Student: The target is a cupin type-2 domain-containing protein from Staphylococcus: MPQTSNRFFKINELQHFSDDAAKKTIFYETRHSAGAVWCLKPGQSLPCHTHKDADDVWIVLQGEGTFFTNDNEQKPIKAGDIFVSFPGDAHGMTNTGDEDFVMLGFATPMPLDFNPYECTQ

The starting minibinder is: MKKLREKLKENPGKSLKLRRKLGDGSYKYVKFFIKEENGKTYFYYYQYEDGEDPKEKPVEFPEKLFEPYFFFFKSSFPEVVEFE

Co-folded model of the target and the binder:
Amino acid sequence: MPQTSNRFFKINELQHFSDDAAKKTIFYETRHSAGAVWCLKPGQSLPCHTHKDADDVWIVLQGEGTFFTNDNEQKPIKAGDIFVSFPGDAHGMTNTGDEDFVMLGFATPMPLDFNPYECTQ
Amino acid sequence: MKKLREKLKENPGKSLKLRRKLGDGSYKYVKFFIKEENGKTYFYYYQYEDGEDPKEKPVEFPEKLFEPYFFFFKSSFPEVVEFE
Repeated sequence: MPQTSNRFFKINELQHFSDDAAKKTIFYETRHSAGAVWCLKPGQSLPCHTHKDADDVWIVLQGEGTFFTNDNEQKPIKAGDIFVSFPGDAHGMTNTGDEDFVMLGFATPMPLDFNPYECTQ
Repeated sequence: MKKLREKLKENPGKSLKLRRKLGDGSYKYVKFFIKEENGKTYFYYYQYEDGEDPKEKPVEFPEKLFEPYFFFFKSSFPEVVEFE
């Protein structure tokens, strides 16, 4: 049982960046769901992918970028936007802005598979 | 430096693994490997946990996407186990 002694989180304490790639910081994970904060420097990407069984909810907290999905579709995204990817929906993004990008993500149910999908990124 | 995908291609039968520690002290893994069939190289990965047989079939992906996906996983699976 994932008994965390802490159920209270601050976004600013979960923001970690990597020079190598987009950084995922998982702050909780159970057999039902997981939550993470994604941090991307300008030019970094979340590779396009699908999940077999999970809904994947993305909430942009800071910055702007470009979202990529099925049929080579692209959409601008920015702080305040919410996106839901259902099972089989391709989803990826690139920080095409000039500033750091921060996004909150939740996925349910677990386990979370990762199926590469070729988008125009 | 030689790209990681070329190192994997030079060591058939071996894999690259990434892992992260779970809250109960066990590990979750991502394993990358190749197969060669009829002169063509296929890249695969799958996820698994300590003490489990892989329950999912390996996922094939295009060779050109190896490094993007590998480093994507490495951001949350920080421990690298090479050529096992």

Tutor: The structures and binding changes here are all computed predictions, not laboratory measurements.

Student: The first step makes Leu22Arg and Ser75Thr in the binder. Leu22 grazes target Glu29, while Ser75 hydrogen-bonds with target Ala22 and Lys23 and rests against the latter. How would you characterise the impact on the bound state?

Tutor: It is predicted to be destabilised, with no reliable binding arrangement. Threonine's branch may fit poorly in the binder's second helix, but either substitution could be responsible. The start remains the parent sequence, on which the next variant is built.

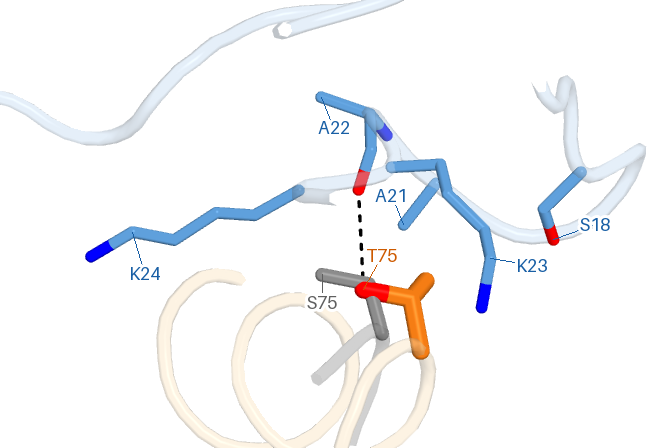
Binder Ser75Thr near target Ala22, Lys23 and Lys24, with the old side chain gray, the new one orange and target residues blue. Here and below, any dashes link polar atoms that lie close in one sampled model; the discussion ignores those that don't recur across predictions.

Student: Binder Val59 touches target Pro116, and binder Phe73 touches target Phe114. What do Val59Met and Phe73Ser do to the strength of the complex?

Tutor: They weaken it in the prediction, leaving the binder's placement uncertain. Serine may leave the target's Phe114 ring poorly covered, though methionine could also contribute.

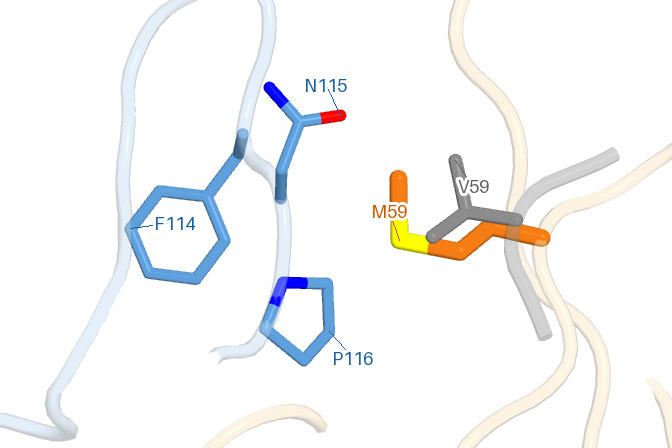
Binder Val59Met beside target Phe114, Asn115 and Pro116.

Student: Binder Arg20 contacts target Ile26 and forms a salt bridge with Glu29. Binder Tyr45 lies against target Phe114 and Pro116, hydrogen-bonding to the Phe114 backbone. Which binds more tightly, the variant with Arg20His and Tyr45Phe or the parent sequence?

Tutor: The parent sequence is expected to. The variant has no dependable docking position, perhaps because it gives up both a full positive charge and a hydrogen-bonding hydroxyl.

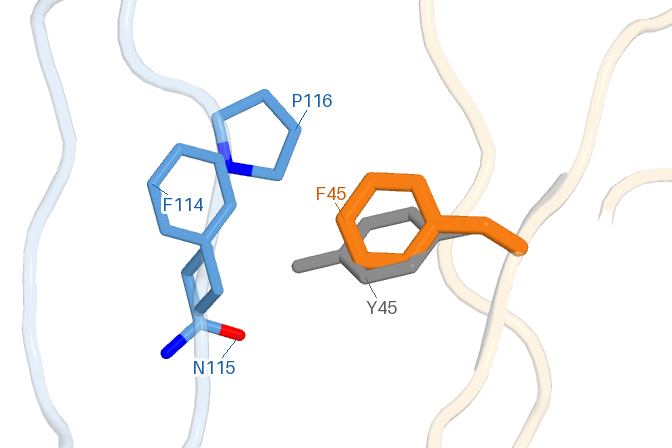
Binder Tyr45Phe beside target Phe114, Asn115 and Pro116.

Student: Binder Glu56 and Pro62 only brush target Asp113 and Glu118, respectively, while Phe73 meets target Phe114. If we swap in Glu56Leu, Pro62Val and Phe73Glu, does the binder hold on any differently?

Tutor: Yes, it is predicted to lose hold, and its contacts become uncertain. A carboxylate beside the target's nonpolar Phe114 is a plausible cause, though this step doesn't isolate it.

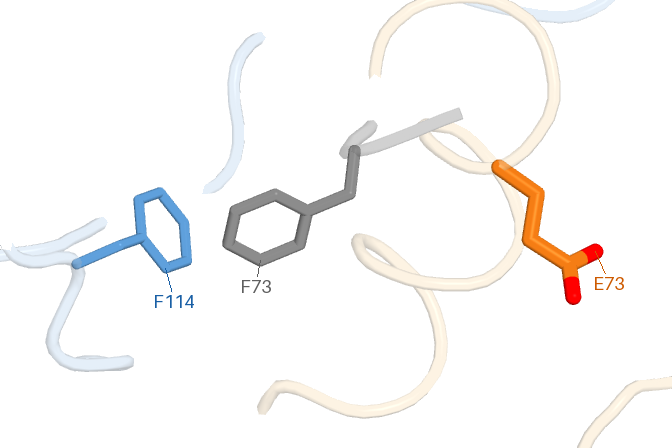
Binder Phe73Glu, laid onto the parent sequence's pose, beside target Phe114.

Student: Binder Lys64 forms a salt bridge with target Glu118, and Ser75 bonds with target Ala22 and Lys23. Do Lys64Asn and Ser75Asp leave affinity intact?

Tutor: No, predicted affinity drops, and no clear complex emerges. Asparagine cannot keep the charge pair, and aspartate may be costly to bury against the target's backbone.

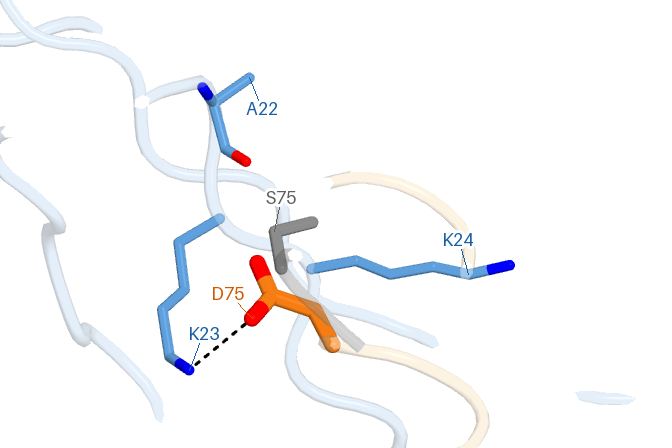
Binder Ser75Asp near target Ala22, Lys23 and Lys24.

Student: Binder Arg20 meets target Ile26 and Glu29, while Pro68 skims target Pro47. Does binding get worse or better with Arg20Glu and Pro68Phe?

Tutor: Worse, the prediction suggests, with no trustworthy placement. The reversed charge probably repels target Glu29, and replacing proline could also alter the binder's helix.

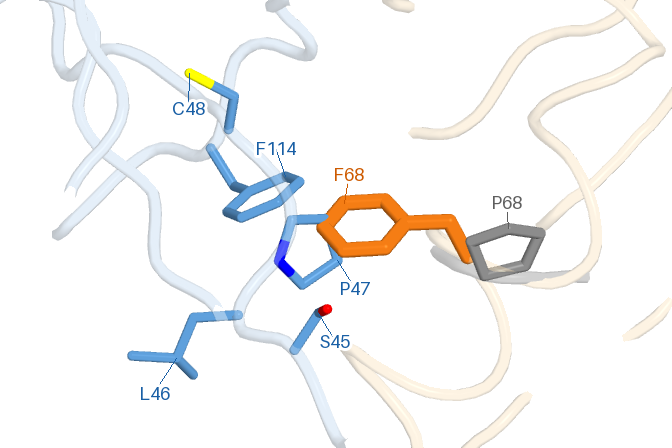
Binder Pro68Phe, laid onto the parent sequence's pose, near target Leu46, Pro47 and Cys48.

Student: Binder Pro62 lightly touches target Glu118, the salt-bridge partner of binder Lys64. How do Pro62Tyr and Lys64Asn affect the bound state?

Tutor: The modelled bound state is destabilised, and its geometry is unclear. Both variants containing Lys64Asn fare worse, which suggests that the charge matters, although each carries another substitution.

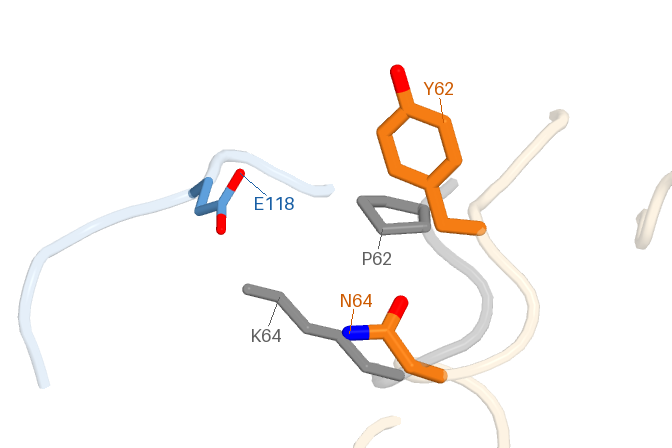
Binder Pro62Tyr and Lys64Asn beside target Glu118.

Student: Binder Phe71 just reaches target Ala21, and Ser76 rests on target Lys24. What do Phe71Ile and Ser76Phe do to the strength of the complex?

Tutor: Nothing notable is predicted, so the start is still the parent sequence. Ile71 contacts target Asp20 and Ala21, and Phe76 reaches target Lys24 and Phe114. However, binder Tyr69 loses its contact with Phe114, so gains and losses may cancel.

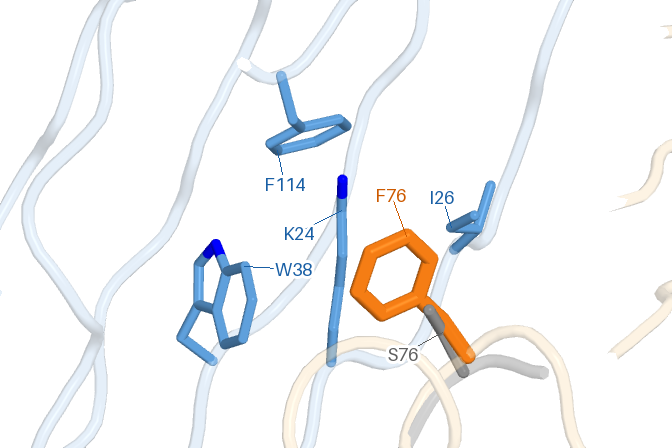
Binder Ser76Phe among target Lys24, Ile26, Trp38 and Phe114.

Student: Binder Phe72 sits among target Trp38, Leu46, Pro47 and Phe114. Which binds more tightly, the Phe72Tyr variant or the parent sequence?

Tutor: The variant is predicted to, and it becomes the parent sequence. Tyr72 keeps target Trp38, Pro47 and Phe114 and trades Leu46 for His49. Binder Phe71 settles against target Ala21, and Ser76 against target Ile26, while binder Tyr69 and Ser75 lose hydrogen bonds to target Cys48 and Ala22, respectively. Tyrosine probably suits this pocket by keeping the ring while offering a polar tip to the histidine.

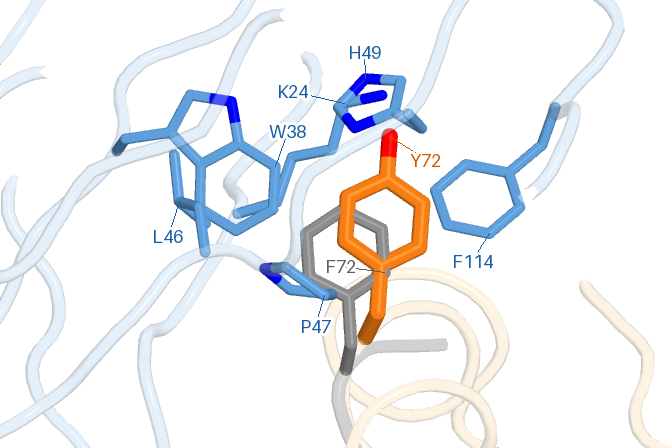
Binder Phe72Tyr among target Trp38, Leu46, Pro47, His49 and Phe114.

Student: Binder Lys28 forms a salt bridge with target Glu29. Ser75 now touches target Lys23 and Lys24, with its backbone hydrogen-bonded to Lys23. With Lys28Arg and Ser75Trp, does the binder hold on any differently?

Tutor: Yes, its predicted hold is far weaker, with no credible bound arrangement. Arginine preserves the charge, so the likelier cause is tryptophan crowding the spot where the helix meets the target.

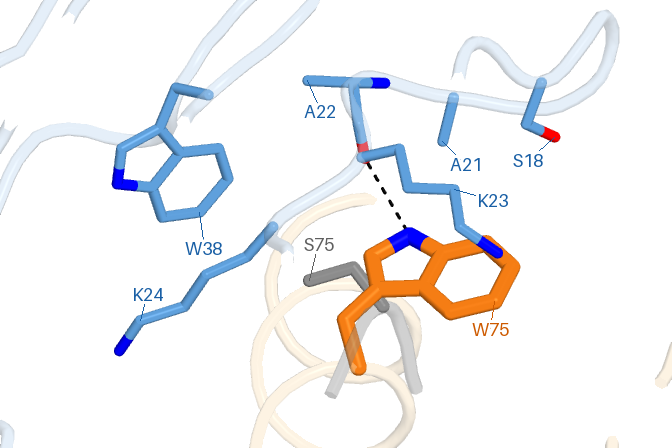
Binder Ser75Trp near target Ala22, Lys23, Lys24 and Trp38.

Student: Does Ser75Ala alone, at that same contact with target Lys23 and Lys24, leave affinity intact?

Tutor: No, computed affinity drops. Ala75 touches target Lys23 and Trp38, but the hydrogen bond and the Lys24 contact are gone. That bond uses the binder's backbone, so its loss may reflect a small shift of the helix.

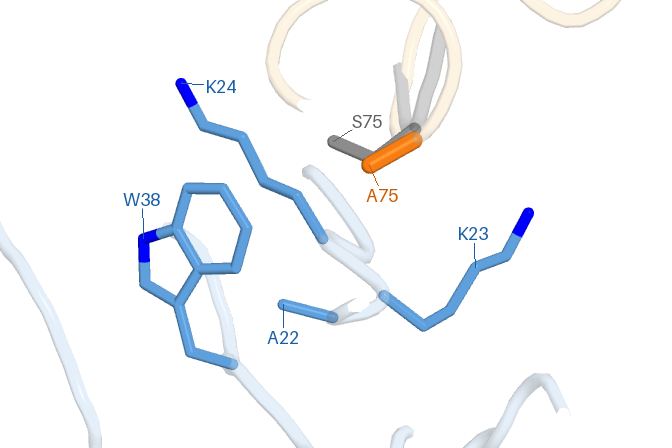
Binder Ser75Ala near target Lys23, Lys24 and Trp38.

Student: Binder Tyr45 still contacts target Phe114 and Pro116 and bonds to the Phe114 backbone. Binder loop residues Glu56 and Pro62 have no consistent partners. Is binding worse or better with Tyr45Leu, Glu56Ala and Pro62Lys?

Tutor: Better, by the prediction, and all three are carried forward. Leu45 keeps only the nonpolar contact with Phe114, and Ala56 still has no regular partner. Lys62 forms a salt bridge with target Glu118, and binder Tyr72 gains a hydrogen bond to target His49. These new polar links may outweigh the losses at position 45, but no single substitution can take the credit.

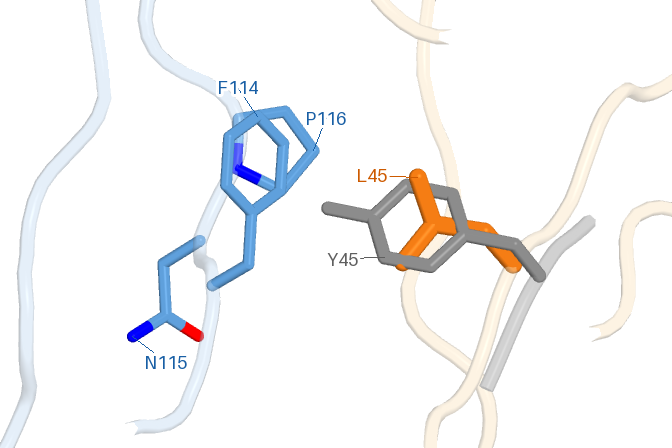
Binder Tyr45Leu beside target Phe114, Asn115 and Pro116.

Student: Binder Phe71 lies against target Ala21, while Ser75 touches target Lys23 and bonds to it through its own backbone. What is the impact of Phe71Leu with Ser75Ala on the bound state?

Tutor: It is predicted to be stabilised, and both join the parent sequence. Leu71 keeps the Ala21 contact. Ala75 nestles against target Lys23, Lys24 and Trp38, with a backbone-to-backbone hydrogen bond to Lys24. Since alanine alone is unfavourable in the earlier parent sequence, context seems to matter: Leu71 or the previous step's substitutions may let the helix sit differently.

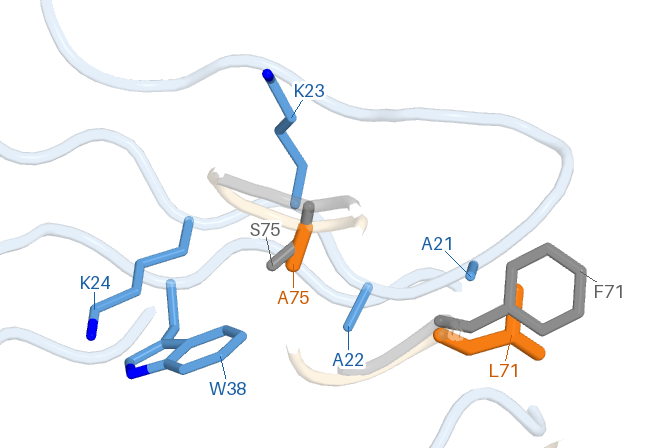
Binder Ser75Ala and Phe71Leu near target Ala21, Lys23, Lys24 and Trp38.

Student: Gln47, on the binder's third strand, hydrogen-bonds to the backbone of target Leu112. What does Gln47Leu do to the strength of the complex?

Tutor: It is expected to weaken it. Leu47 touches target Asp113, but its side chain cannot form a hydrogen bond, and a nonpolar contact with an acidic residue is probably poor compensation.

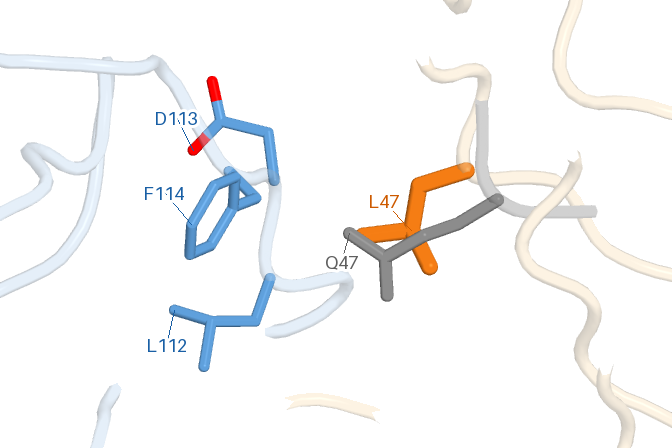
Binder Gln47Leu beside target Leu112, Asp113 and Phe114.

Student: Binder Leu65, in the second helix, has no lasting target contact. Which binds more tightly, the Leu65Phe variant or the parent sequence?

Tutor: Neither; they look equivalent in the prediction, so leucine stays. Phe65 reaches target Glu118, but a ring against a charged side chain probably adds little.

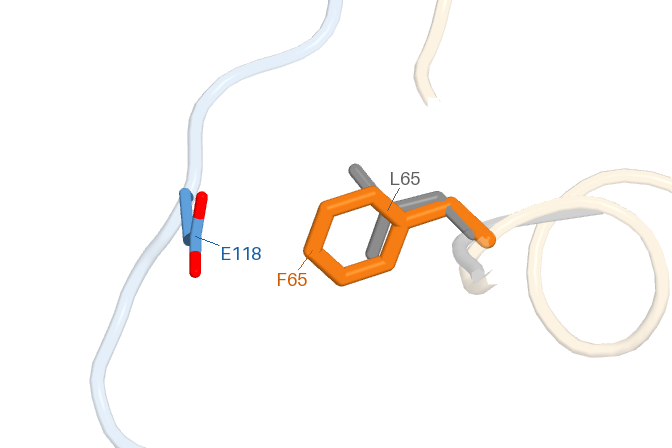
Binder Leu65Phe beside target Glu118.

Student: Binder Tyr69 contacts target Pro47, Phe114 and Pro116. Tyr72 sits among target Trp38, Pro47 and Phe114 and bonds to His49, while Ser76 touches target Lys24 and Ile26. With Tyr69Leu, Tyr72Arg and Ser76Asp, does the binder hold on any differently?

Tutor: Yes, it loses much of its modelled hold and cannot be placed reliably. Removing both rings probably strips the centre of the interface, and the new charges may be hard to bury, though the effects cannot be separated.

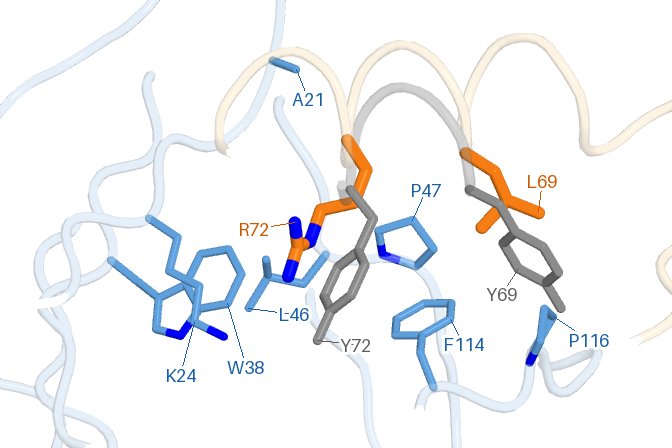
Binder Tyr72Arg and Tyr69Leu among target Trp38, Pro47, Phe114 and Pro116.

Student: Which design is best overall?

Tutor: The one carrying Tyr45Leu, Glu56Ala, Pro62Lys, Phe71Leu, Phe72Tyr and Ser75Ala. It is predicted to bind far better than the start, with a confidently modelled interface. Its sequence is: MKKLREKLKENPGKSLKLRRKLGDGSYKYVKFFIKEENGKTYFYLYQYEDGEDPKAKPVEFKEKLFEPYFLYFKASFPEVVEFE

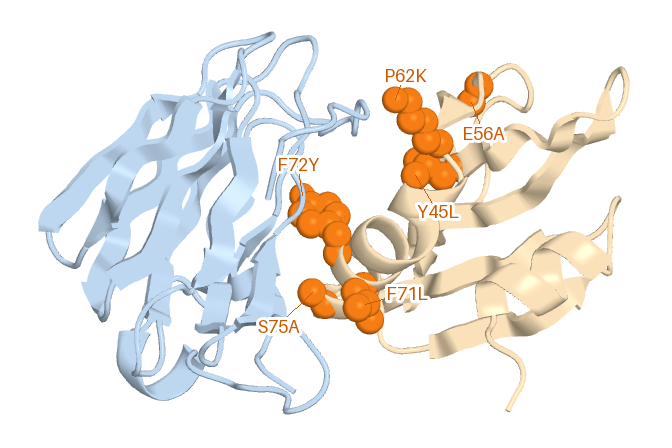
The whole final complex, with the target pale blue, the binder pale orange and side chains that differ from the start as orange spheres.

Student: What does this target want from a binder?

Tutor: The predictions favour an aromatic centre, with binder Tyr69, Tyr72 and Phe73 covering the patch formed by target Trp38, Pro47, Phe114 and Pro116. Tyrosine at 72, within reach of target His49, is the clearest single gain. Nonpolar binder Leu45, Val59, Phe61 and Pro68 surround this centre.

At the rim, they favour positive charges: binder Arg20 and Lys28 facing target Glu29, and binder Lys62 and Lys64 facing target Glu118. They also favour a hydrogen-bonding side chain at binder position 47 for the target's Leu112 backbone. Binder position 75 seems to need a small residue, with alanine favoured only in the later design that also has Leu71.

They argue against leucine at binder position 47 and, less directly because those substitutions come in combinations, against bulk or negative charge at 75, losing the rings at 69, 72 or 73, and removing the positive charge at 20 or 64.